Biochemist: The target is the archaeal sulfur carrier protein CysO: MKIREIYVRFFGIISSETGHKEIKISTDAKNIGELIVEVCNKYDNLKKRLLSSEDSVLNRHVRCYVNGMDIRLIREYKTRLMDGDKILFLVSFQGG

The starting nanobody is: QVQLQESGGGLVQAGGSLRLSCAAAGRTDGINFMGWFRQAPGKEREFVGTMDIPSGETYYADSVKGRFIISRDNAKNTVYLQMNSLKPEDTAVYYCAALVYDRGERTWEDYWGQGTQVTVSS

A model of the two together, with the target as the first chain:
């Protein structure tokens, strides 16, 4: 089991709650899909903001970037995680 | 490495409109987001809206959705905030912000303007 150090930022409507600070996460997640599940489990109030009604699928107003690149341009939820990766979640629209 | 200059703030009556501009200079290639935050007296800085620069997609806080519109001038690295149907609650210092992933340092970098005052009188 390989543990990675991943750095996560939240940008958008929840940035006032989390500030503009990076959060270090030690994880065995292999890809973005697994990381999203772990983040939502760790931060209970984020699940409804990040996930659609279908678990593990991001809300349509949430975007995810790995090292500056939108995961839609890589492999989406299968985008591989590497030690030291810098993840950004853009959360804009609340509700739904 | 990125310099931001806001303009367009001022005093306006409730129900009125105002357009803010944010011009980016310096190393502007690779900017991921340009957008707006605001801070009212005694409150924390809050997200207003942003544009994903590569795609042009825009994102807004609920409090301004439908009233504020972010647009850009591609030729000039400038992002605009059109503020319509203004309310006294919109009174704040408005900050332009740019978010850049620096590939050399492997870090997300924040750049901020100095702010422009918007005052909405009732």
């Amino acid at each position: 089991m390989k543990i990675r150090e991943i750095y996560v930022r939240f940008f958008g409507i929840i940035s006032s709650e989390t500030g503009h600070k990076e959060i270090k996460i030690s994880t065995d997640a292999k890809n973005i899909g697994e990381l999203i599940v772990e983040v939502c489990n760790k931060y209970d109030n984020l699940k409804k903001r990040l996930l659609s009604s279908e678990d593990s699928v991001l809300n349509r107003h949430v975007r995810c970037y790995v090292n500056g690149m939108d995961i839609r341009l890589i492999r989406e939820y299968k985008t591989r995680l590497m030690d030291g990766d810098k993840i950004l979640f853009l959360v804009s629209f609340q509700g739904g | 490495q990125v310099q931001l200059q806001e303009s367009g703030g001022g005093l306006v009556q409730a129900g009125g409109s105002l357009r803010l501009s944010c011009a980016a200079a310096g190393r502007t290639d690779g900017i991921n987001f340009m957008g707006w935050f605001r801070q009212a007296p005694g409150k924390e800085r809050e997200f207003v809206g942003t544009m994903d620069i590569p795609s042009g997609e825009t994102y807004y806080a609920d409090s301004v959705k439908g009233r504020f519109i972010i647009s850009r001038d591609n030729a000039k690295n400038t992002v605009y905030l059109q503020m319509n149907s203004l309310k006294p609650e919109d009174t704040a210092v408005y900050y332009c912000a740019a978010l850049v992933y620096d590939r050399g340092e492997r870090t997300w970098e924040d750049y901020w303007g100095q702010g422009t005052q918007v005052t909405v009188s009732s």

How does it sit on CysO?

Structural biologist: All the structures and outcomes here are computed predictions, untested by experiment. Numbering runs sequentially along each chain, without an antibody scheme.

The binder's F33, F37, T50 and L99 cover a hydrophobic patch on the target's strands, made of F11, Y65, L88 and L90. In CDR3, W108 lies across target R9, Y65, G68 and L88, Y101 meets the target's N67 loop, and D110 forms a salt bridge with target R9. In CDR2, E57 pairs with target R72, and Y59 hydrogen-bonds to target R63.

Biochemist: Does L99I with Y101W hurt binding?

Structural biologist: Yes, it hurts predicted binding. I99 keeps target F11 but loses L88. W101 retains the tyrosine's neighbours, target N67, G68 and K86, and hydrogen-bonds to the N67 backbone. Binder F33 also leaves target F11, so thinner hydrophobic coverage may outweigh gains such as a salt bridge to target K21.

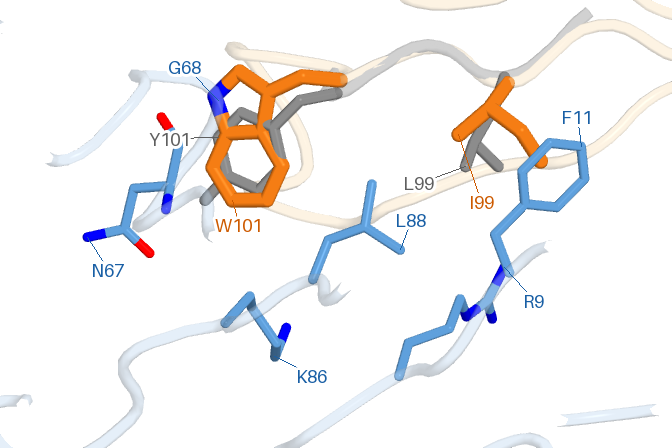
L99I and Y101W near target F11, N67 and L88, with old side chains gray, new ones orange and target residues blue. The close-ups each come from a single predicted structure, whose polar contacts are dashed; only those that persist from model to model count as bonds in the text.

Biochemist: What happens to binding with F33H and T50S?

Structural biologist: It likely goes down sharply. Both original residues rest against target F11 and L90, and more polar replacements plausibly suit that greasy surface less well. The candidate cannot be placed reliably, so its contacts are unknown.

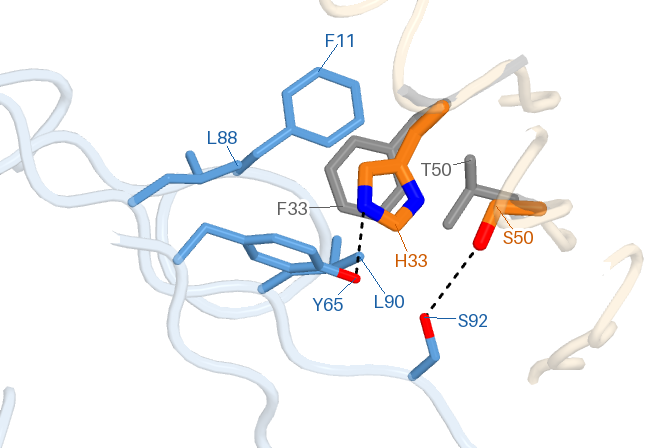
F33H and T50S with target F11, Y65, L88 and L90.

Biochemist: Is F33G with Y59N harmful or helpful?

Structural biologist: Harmful, the prediction suggests. Glycine only grazes target F11, where phenylalanine spans the patch. N59 trades the tyrosine's contacts with target R63 and L90 for V91 and F93. The binder shifts and loses its salt bridge to target R72, and the new contacts apparently fail to compensate.

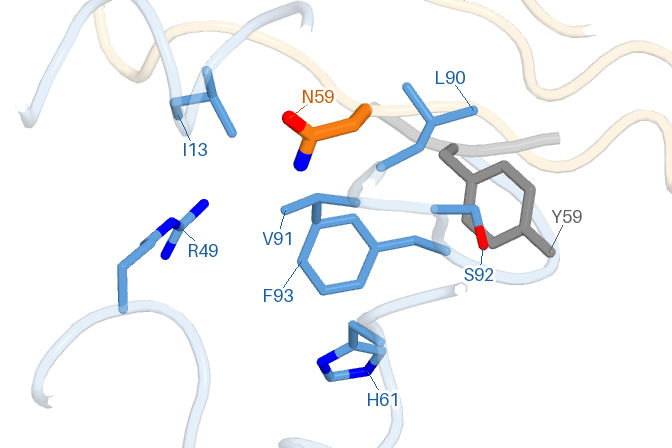
Y59N with target L90, V91 and F93.

Biochemist: Does the candidate with F33L and Y101K bind more tightly or more loosely than the current lead?

Structural biologist: Far more loosely, by prediction, with no dependable placement. Leucine is hydrophobic but lacks the flat ring that covers the target's strands, while lysine could bring positive charge near target K86. Either might be responsible.

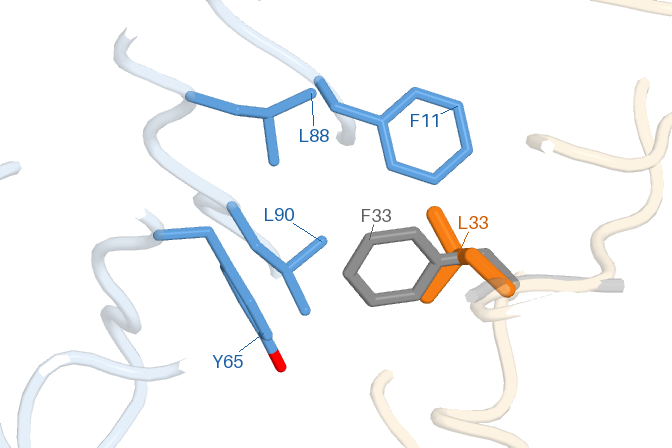
F33L laid onto the earlier design's pose, with target F11, Y65, L88 and L90.

Biochemist: Briefly: L99M plus Y101T, and binding?

Structural biologist: Greatly impaired in the model, and the binding geometry is uncertain. Threonine may be too short to replace tyrosine against target N67, G68 and K86, and flexible methionine may settle less readily than leucine on target F11 and L88.

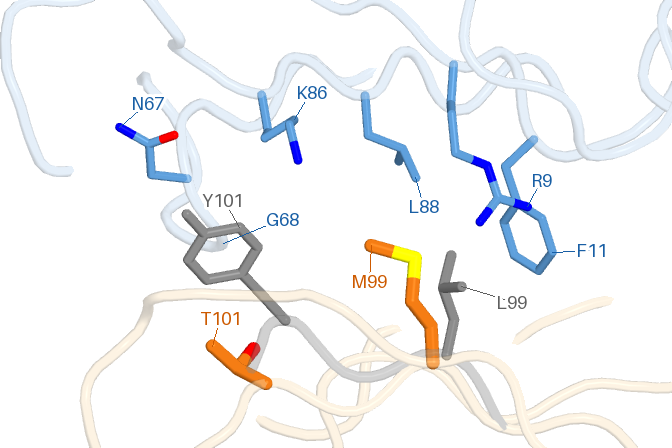
L99M and Y101T laid onto the earlier design's pose, with target F11, N67 and L88.

Biochemist: Does M34V with Y101W weaken or strengthen the association?

Structural biologist: It strengthens the predicted association, so this candidate replaces the starting design as the current lead. W101 sets a broader ring against target N67, G68 and K86 and bonds to the N67 backbone. Binder residue 34 has no persistent target contact before or after. The pose shifts: binder E57 leaves target R72 for F93, and binder F37 and F47 reach target G12 and S16, respectively. Since Y101W loses ground alongside L99I, tryptophan alone cannot take the credit.

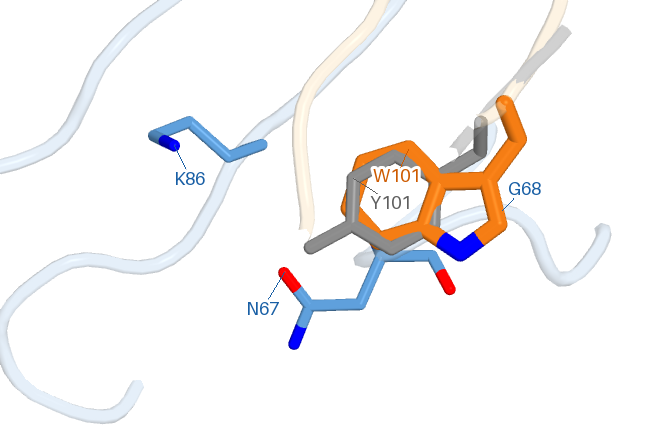
Y101W with target N67, G68 and K86.

Biochemist: Does adding G35S and L99F hurt binding?

Structural biologist: Yes, predicted binding suffers badly, and no trustworthy pose emerges. In the current lead, G35 just brushes target F11 while L99 presses on target F11 and L88. Enlarging both may crowd the space that receives that target ring.

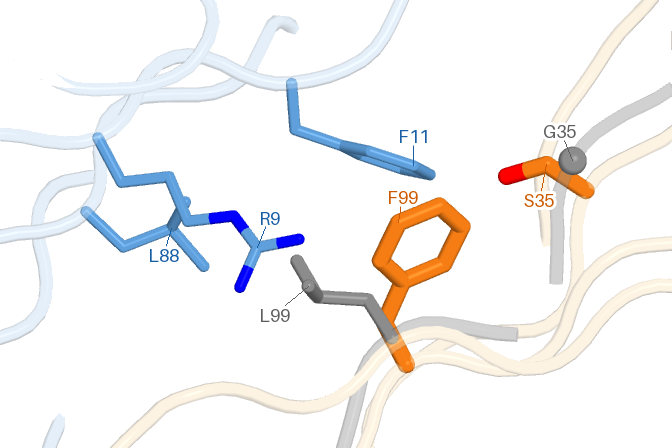
G35S and L99F with target R9, F11 and L88.

Biochemist: What happens with G35E and Y59R?

Structural biologist: Binding likely falls steeply, and the new contacts cannot be assigned. Glutamate could bury a charge beside target F11. Arginine replaces a ring that, since the shift, nestles among target I13 and V91 through Q94.

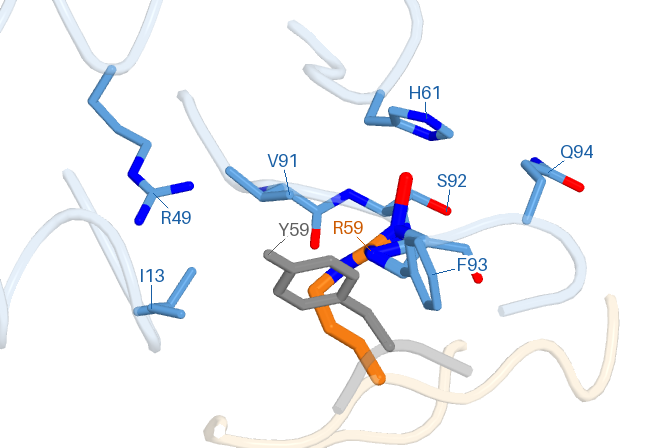
Y59R with target I13, R49, V91 and F93.

Biochemist: Is L99Y with T107A harmful or helpful?

Structural biologist: Very harmful, as modelled. Y99 keeps target F11 and L88 and adds a hydrogen bond to R9, while binder residue 107 only skims target K86 either way. Binder F33 loses target L88, and D110 loses its bridge to target K21, but these contacts hardly explain so large a drop.

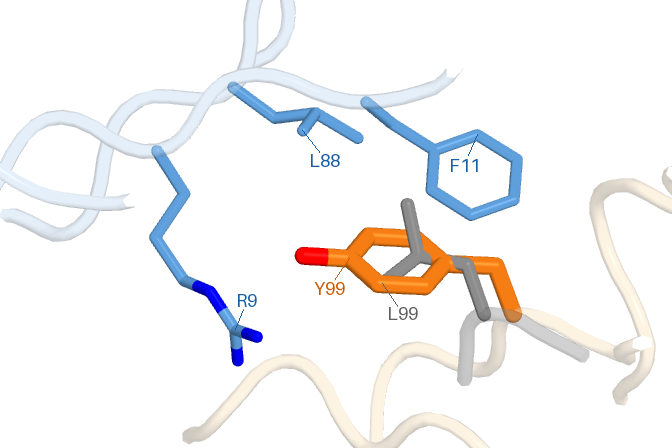
L99Y with target R9, F11 and L88.

Biochemist: With Y59K and W108I, is binding tighter or looser than in the current lead?

Structural biologist: Much looser is the prediction, without a credible pose. The mutations remove the tyrosine beside target I13 and F93 and the tryptophan spanning target R9, Y65, G68 and L88. Lysine and isoleucine probably cannot supply such broad surfaces.

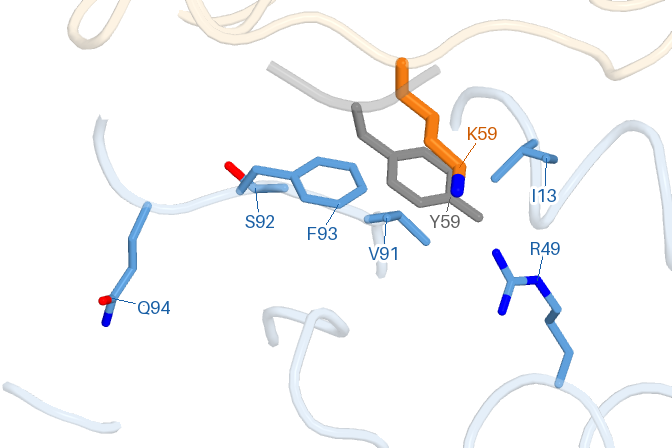
Y59K with target I13, R49, F93 and Q94.

Biochemist: Briefly: T50Y plus E57D?

Structural biologist: They severely impair computed binding. Where threonine makes only glancing contact, Y50 meets target L90 and bonds to the V91 backbone. However, the shorter D57 lets go of target F93, and binder F47, Y59 and Y60 lose contacts with target S16, I13 and Q94, respectively. The bulky tyrosine may gain its contacts at its neighbours' expense.

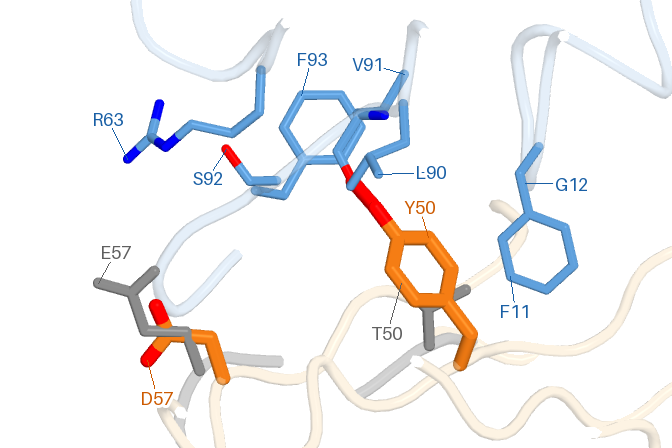
T50Y and E57D with target L90, V91 and F93.

Biochemist: Does G35R with A97L weaken or strengthen the association?

Structural biologist: It weakens it in the prediction. The small G35 and A97 both border target F11. The candidate docks differently, with R35 bonding to the backbone of target R72 and I74 and L97 finding no stable partner. The larger side chains may leave that target ring too little room.

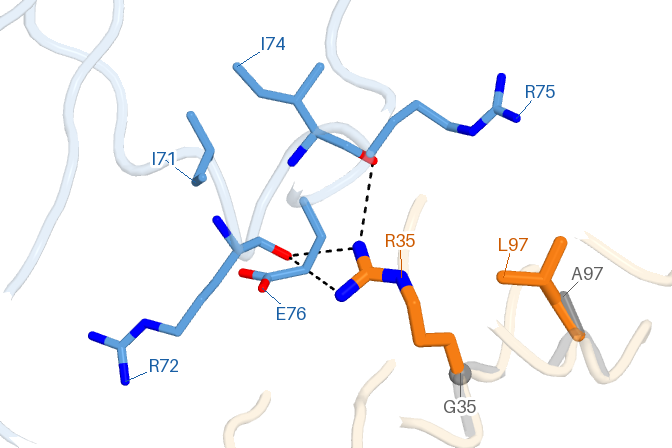
G35R and A97L near target R72 and I74, with the old binder laid onto the new pose.

Biochemist: Does F33A with D52M hurt binding?

Structural biologist: No, it is predicted to help, and both mutations join the current lead. A33 gives up the ring's contacts with target Y65, L88, L90 and S92 and sits against F11. M52 lies on target L90 and S92, where aspartate only grazes Y65 and S92. Methionine plausibly takes over hydrophobic surface that phenylalanine vacates, although neither mutation is isolated.

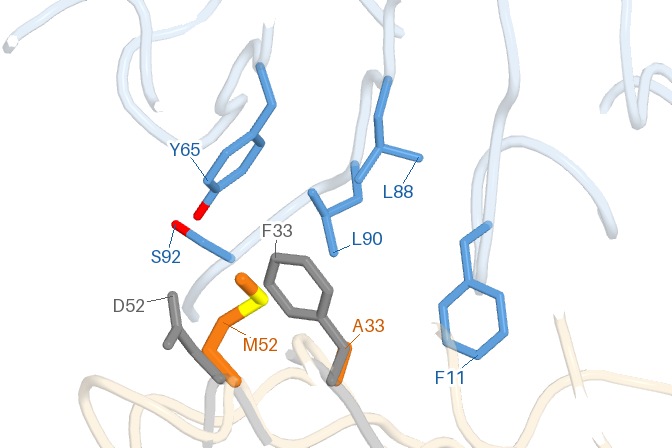
F33A and D52M with target F11, Y65, L90 and S92.

Biochemist: What happens to binding with A33N and W101K?

Structural biologist: It likely drops a long way, leaving the pose unresolved. Asparagine would put a polar amide where alanine meets target F11. Lysine removes the ring lying on target N67, G68 and K86, and may repel that last residue.

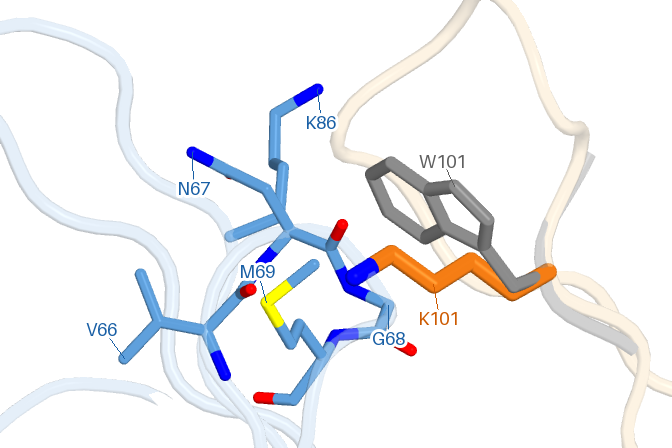
W101K laid onto the earlier design's pose, with target N67, G68 and K86.

Biochemist: Is W101N with W108I harmful or helpful?

Structural biologist: Strongly harmful, according to the model, which finds no convincing placement. Together these tryptophans cover the target from N67 and K86 across to R9 and L88. Smaller residues probably strip away much of CDR3's contact surface.

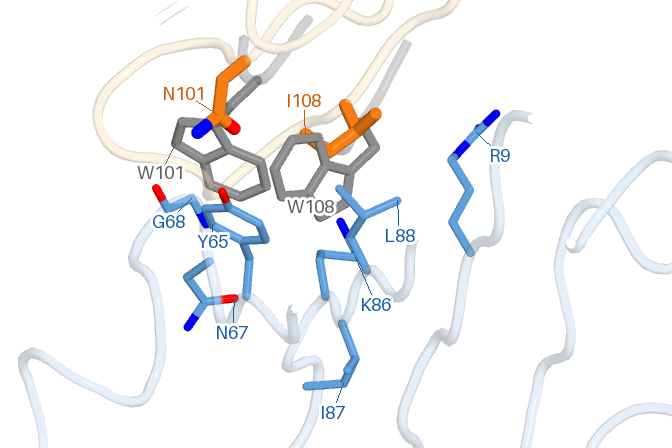
W101N and W108I laid onto the earlier design's pose, with target R9, N67, K86 and L88.

Biochemist: Does L99I with D110E bind more tightly or more loosely than the current lead?

Structural biologist: More tightly, as predicted, and both mutations carry forward. Here I99 holds both target F11 and L88, whereas in the earlier L99I candidate it loses L88, so context seems to matter. E110 preserves the salt bridge to target R9, and its longer chain also reaches F11. Binder N32 gains target Y65, though W108 loses a backbone hydrogen bond to target R9.

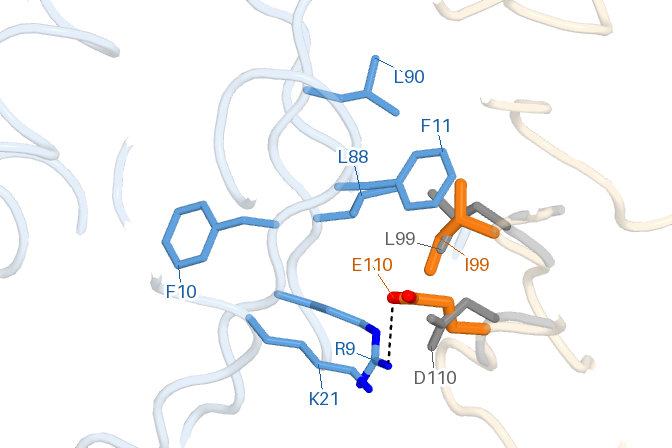
L99I and D110E with target R9, F11 and L88.

Biochemist: Briefly: Y59I plus I99D, and binding?

Structural biologist: Heavily impaired in the prediction, with no reliable geometry. Aspartate would place a charge against the target's nonpolar F11 and L88. Isoleucine cannot reproduce the tyrosine's hydrogen bond to target R49 and may cover less of I13, V91, F93 and Q94.

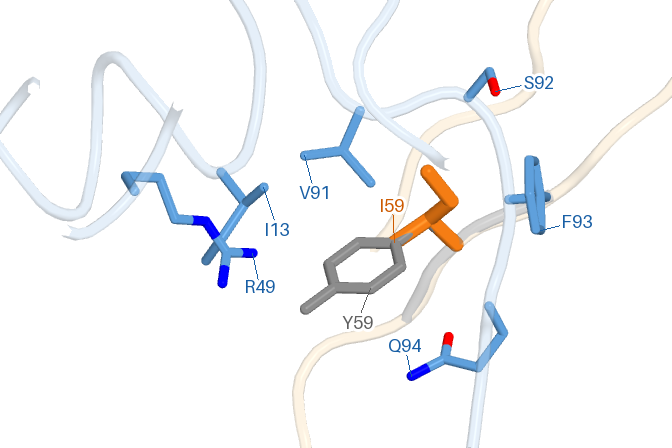
Y59I laid onto the earlier design's pose, with target I13, R49 and F93.

Biochemist: Does T58L with E110W weaken or strengthen the association?

Structural biologist: It is expected to weaken it greatly. W110 lies against target F10 and F11 but forfeits the salt bridge to R9. L58 touches target G96, its backbone hydrogen bond moves from target Q94 to F93, and binder Y59 and Y60 also lose their contacts with Q94. The added packing apparently cannot repay those losses.

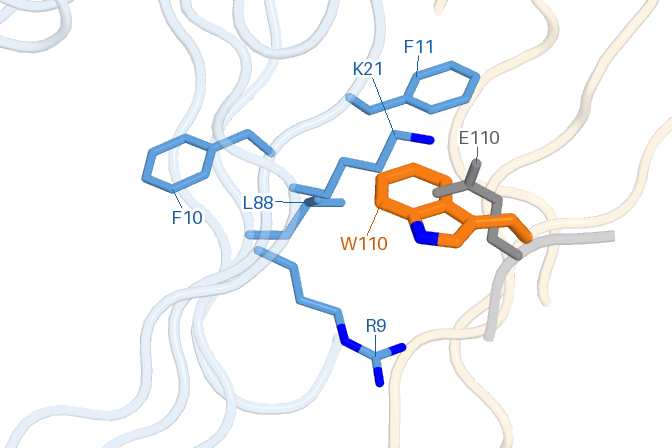
E110W with target R9, F10 and F11.

Biochemist: Does A33W with M52F hurt binding?

Structural biologist: Yes, it hurts modelled binding severely. W33 keeps target F11 and adds L90, but F52 scarcely reaches target Y65 and S92, where methionine fits against both and L90. Binder E57 gains a salt bridge to target R63, while N32 loses target Y65. The bulky rings may compete for space.

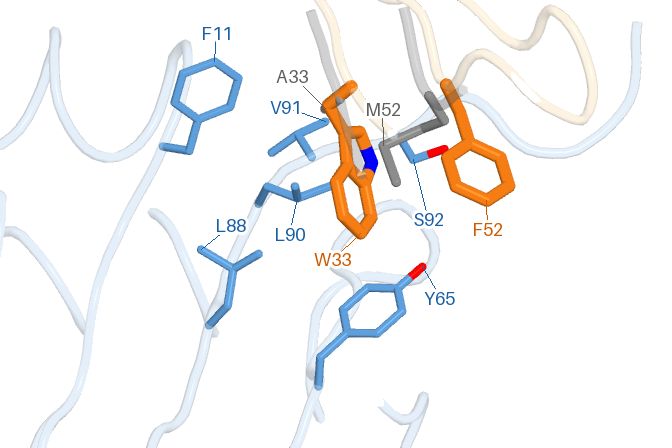
A33W and M52F with target F11, Y65, L90 and S92.

Biochemist: Which design comes out best overall?

Structural biologist: The one carrying F33A, M34V, D52M, L99I, Y101W and D110E. Its predicted binding is far better than the starting design's, and its interface is modelled with confidence.

Its sequence is: QVQLQESGGGLVQAGGSLRLSCAAAGRTDGINAVGWFRQAPGKEREFVGTMMIPSGETYYADSVKGRFIISRDNAKNTVYLQMNSLKPEDTAVYYCAAIVWDRGERTWEEYWGQGTQVTVSS

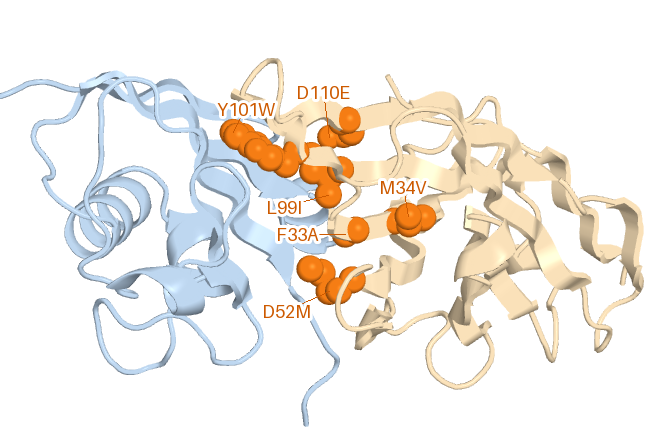
The whole final complex, with the target pale blue, the binder pale orange and side chains that differ from the start as orange spheres.

Biochemist: So what does CysO want from a binder?

Structural biologist: The predictions favor a snug, nonpolar socket for target F11, built from binder A33, F37, A97 and I99, with glycine kept at 35. Alanine at 33 does well alongside a flexible, hydrophobic M52 covering target Y65, L90 and S92.

Around that core, they favor aromatic residues: binder W101 against target N67, G68 and K86, W108 across the target's strands, and Y59 against target I13 and F93, hydrogen-bonding to R49. They also favor an acidic residue at binder 110 to pair with target R9, and backbone hydrogen bonds from binder T58 and Y60 to target Q94.

They disfavor enlarging binder 35, 50 or 97, putting polar residues at 33, placing rings or a charge at 99, combining bulky rings at 33 and 52, and removing the aromatics at 59, 101 or 108. Because the mutations come in pairs, each single-position preference is an inference, and neighbouring side chains are best chosen together.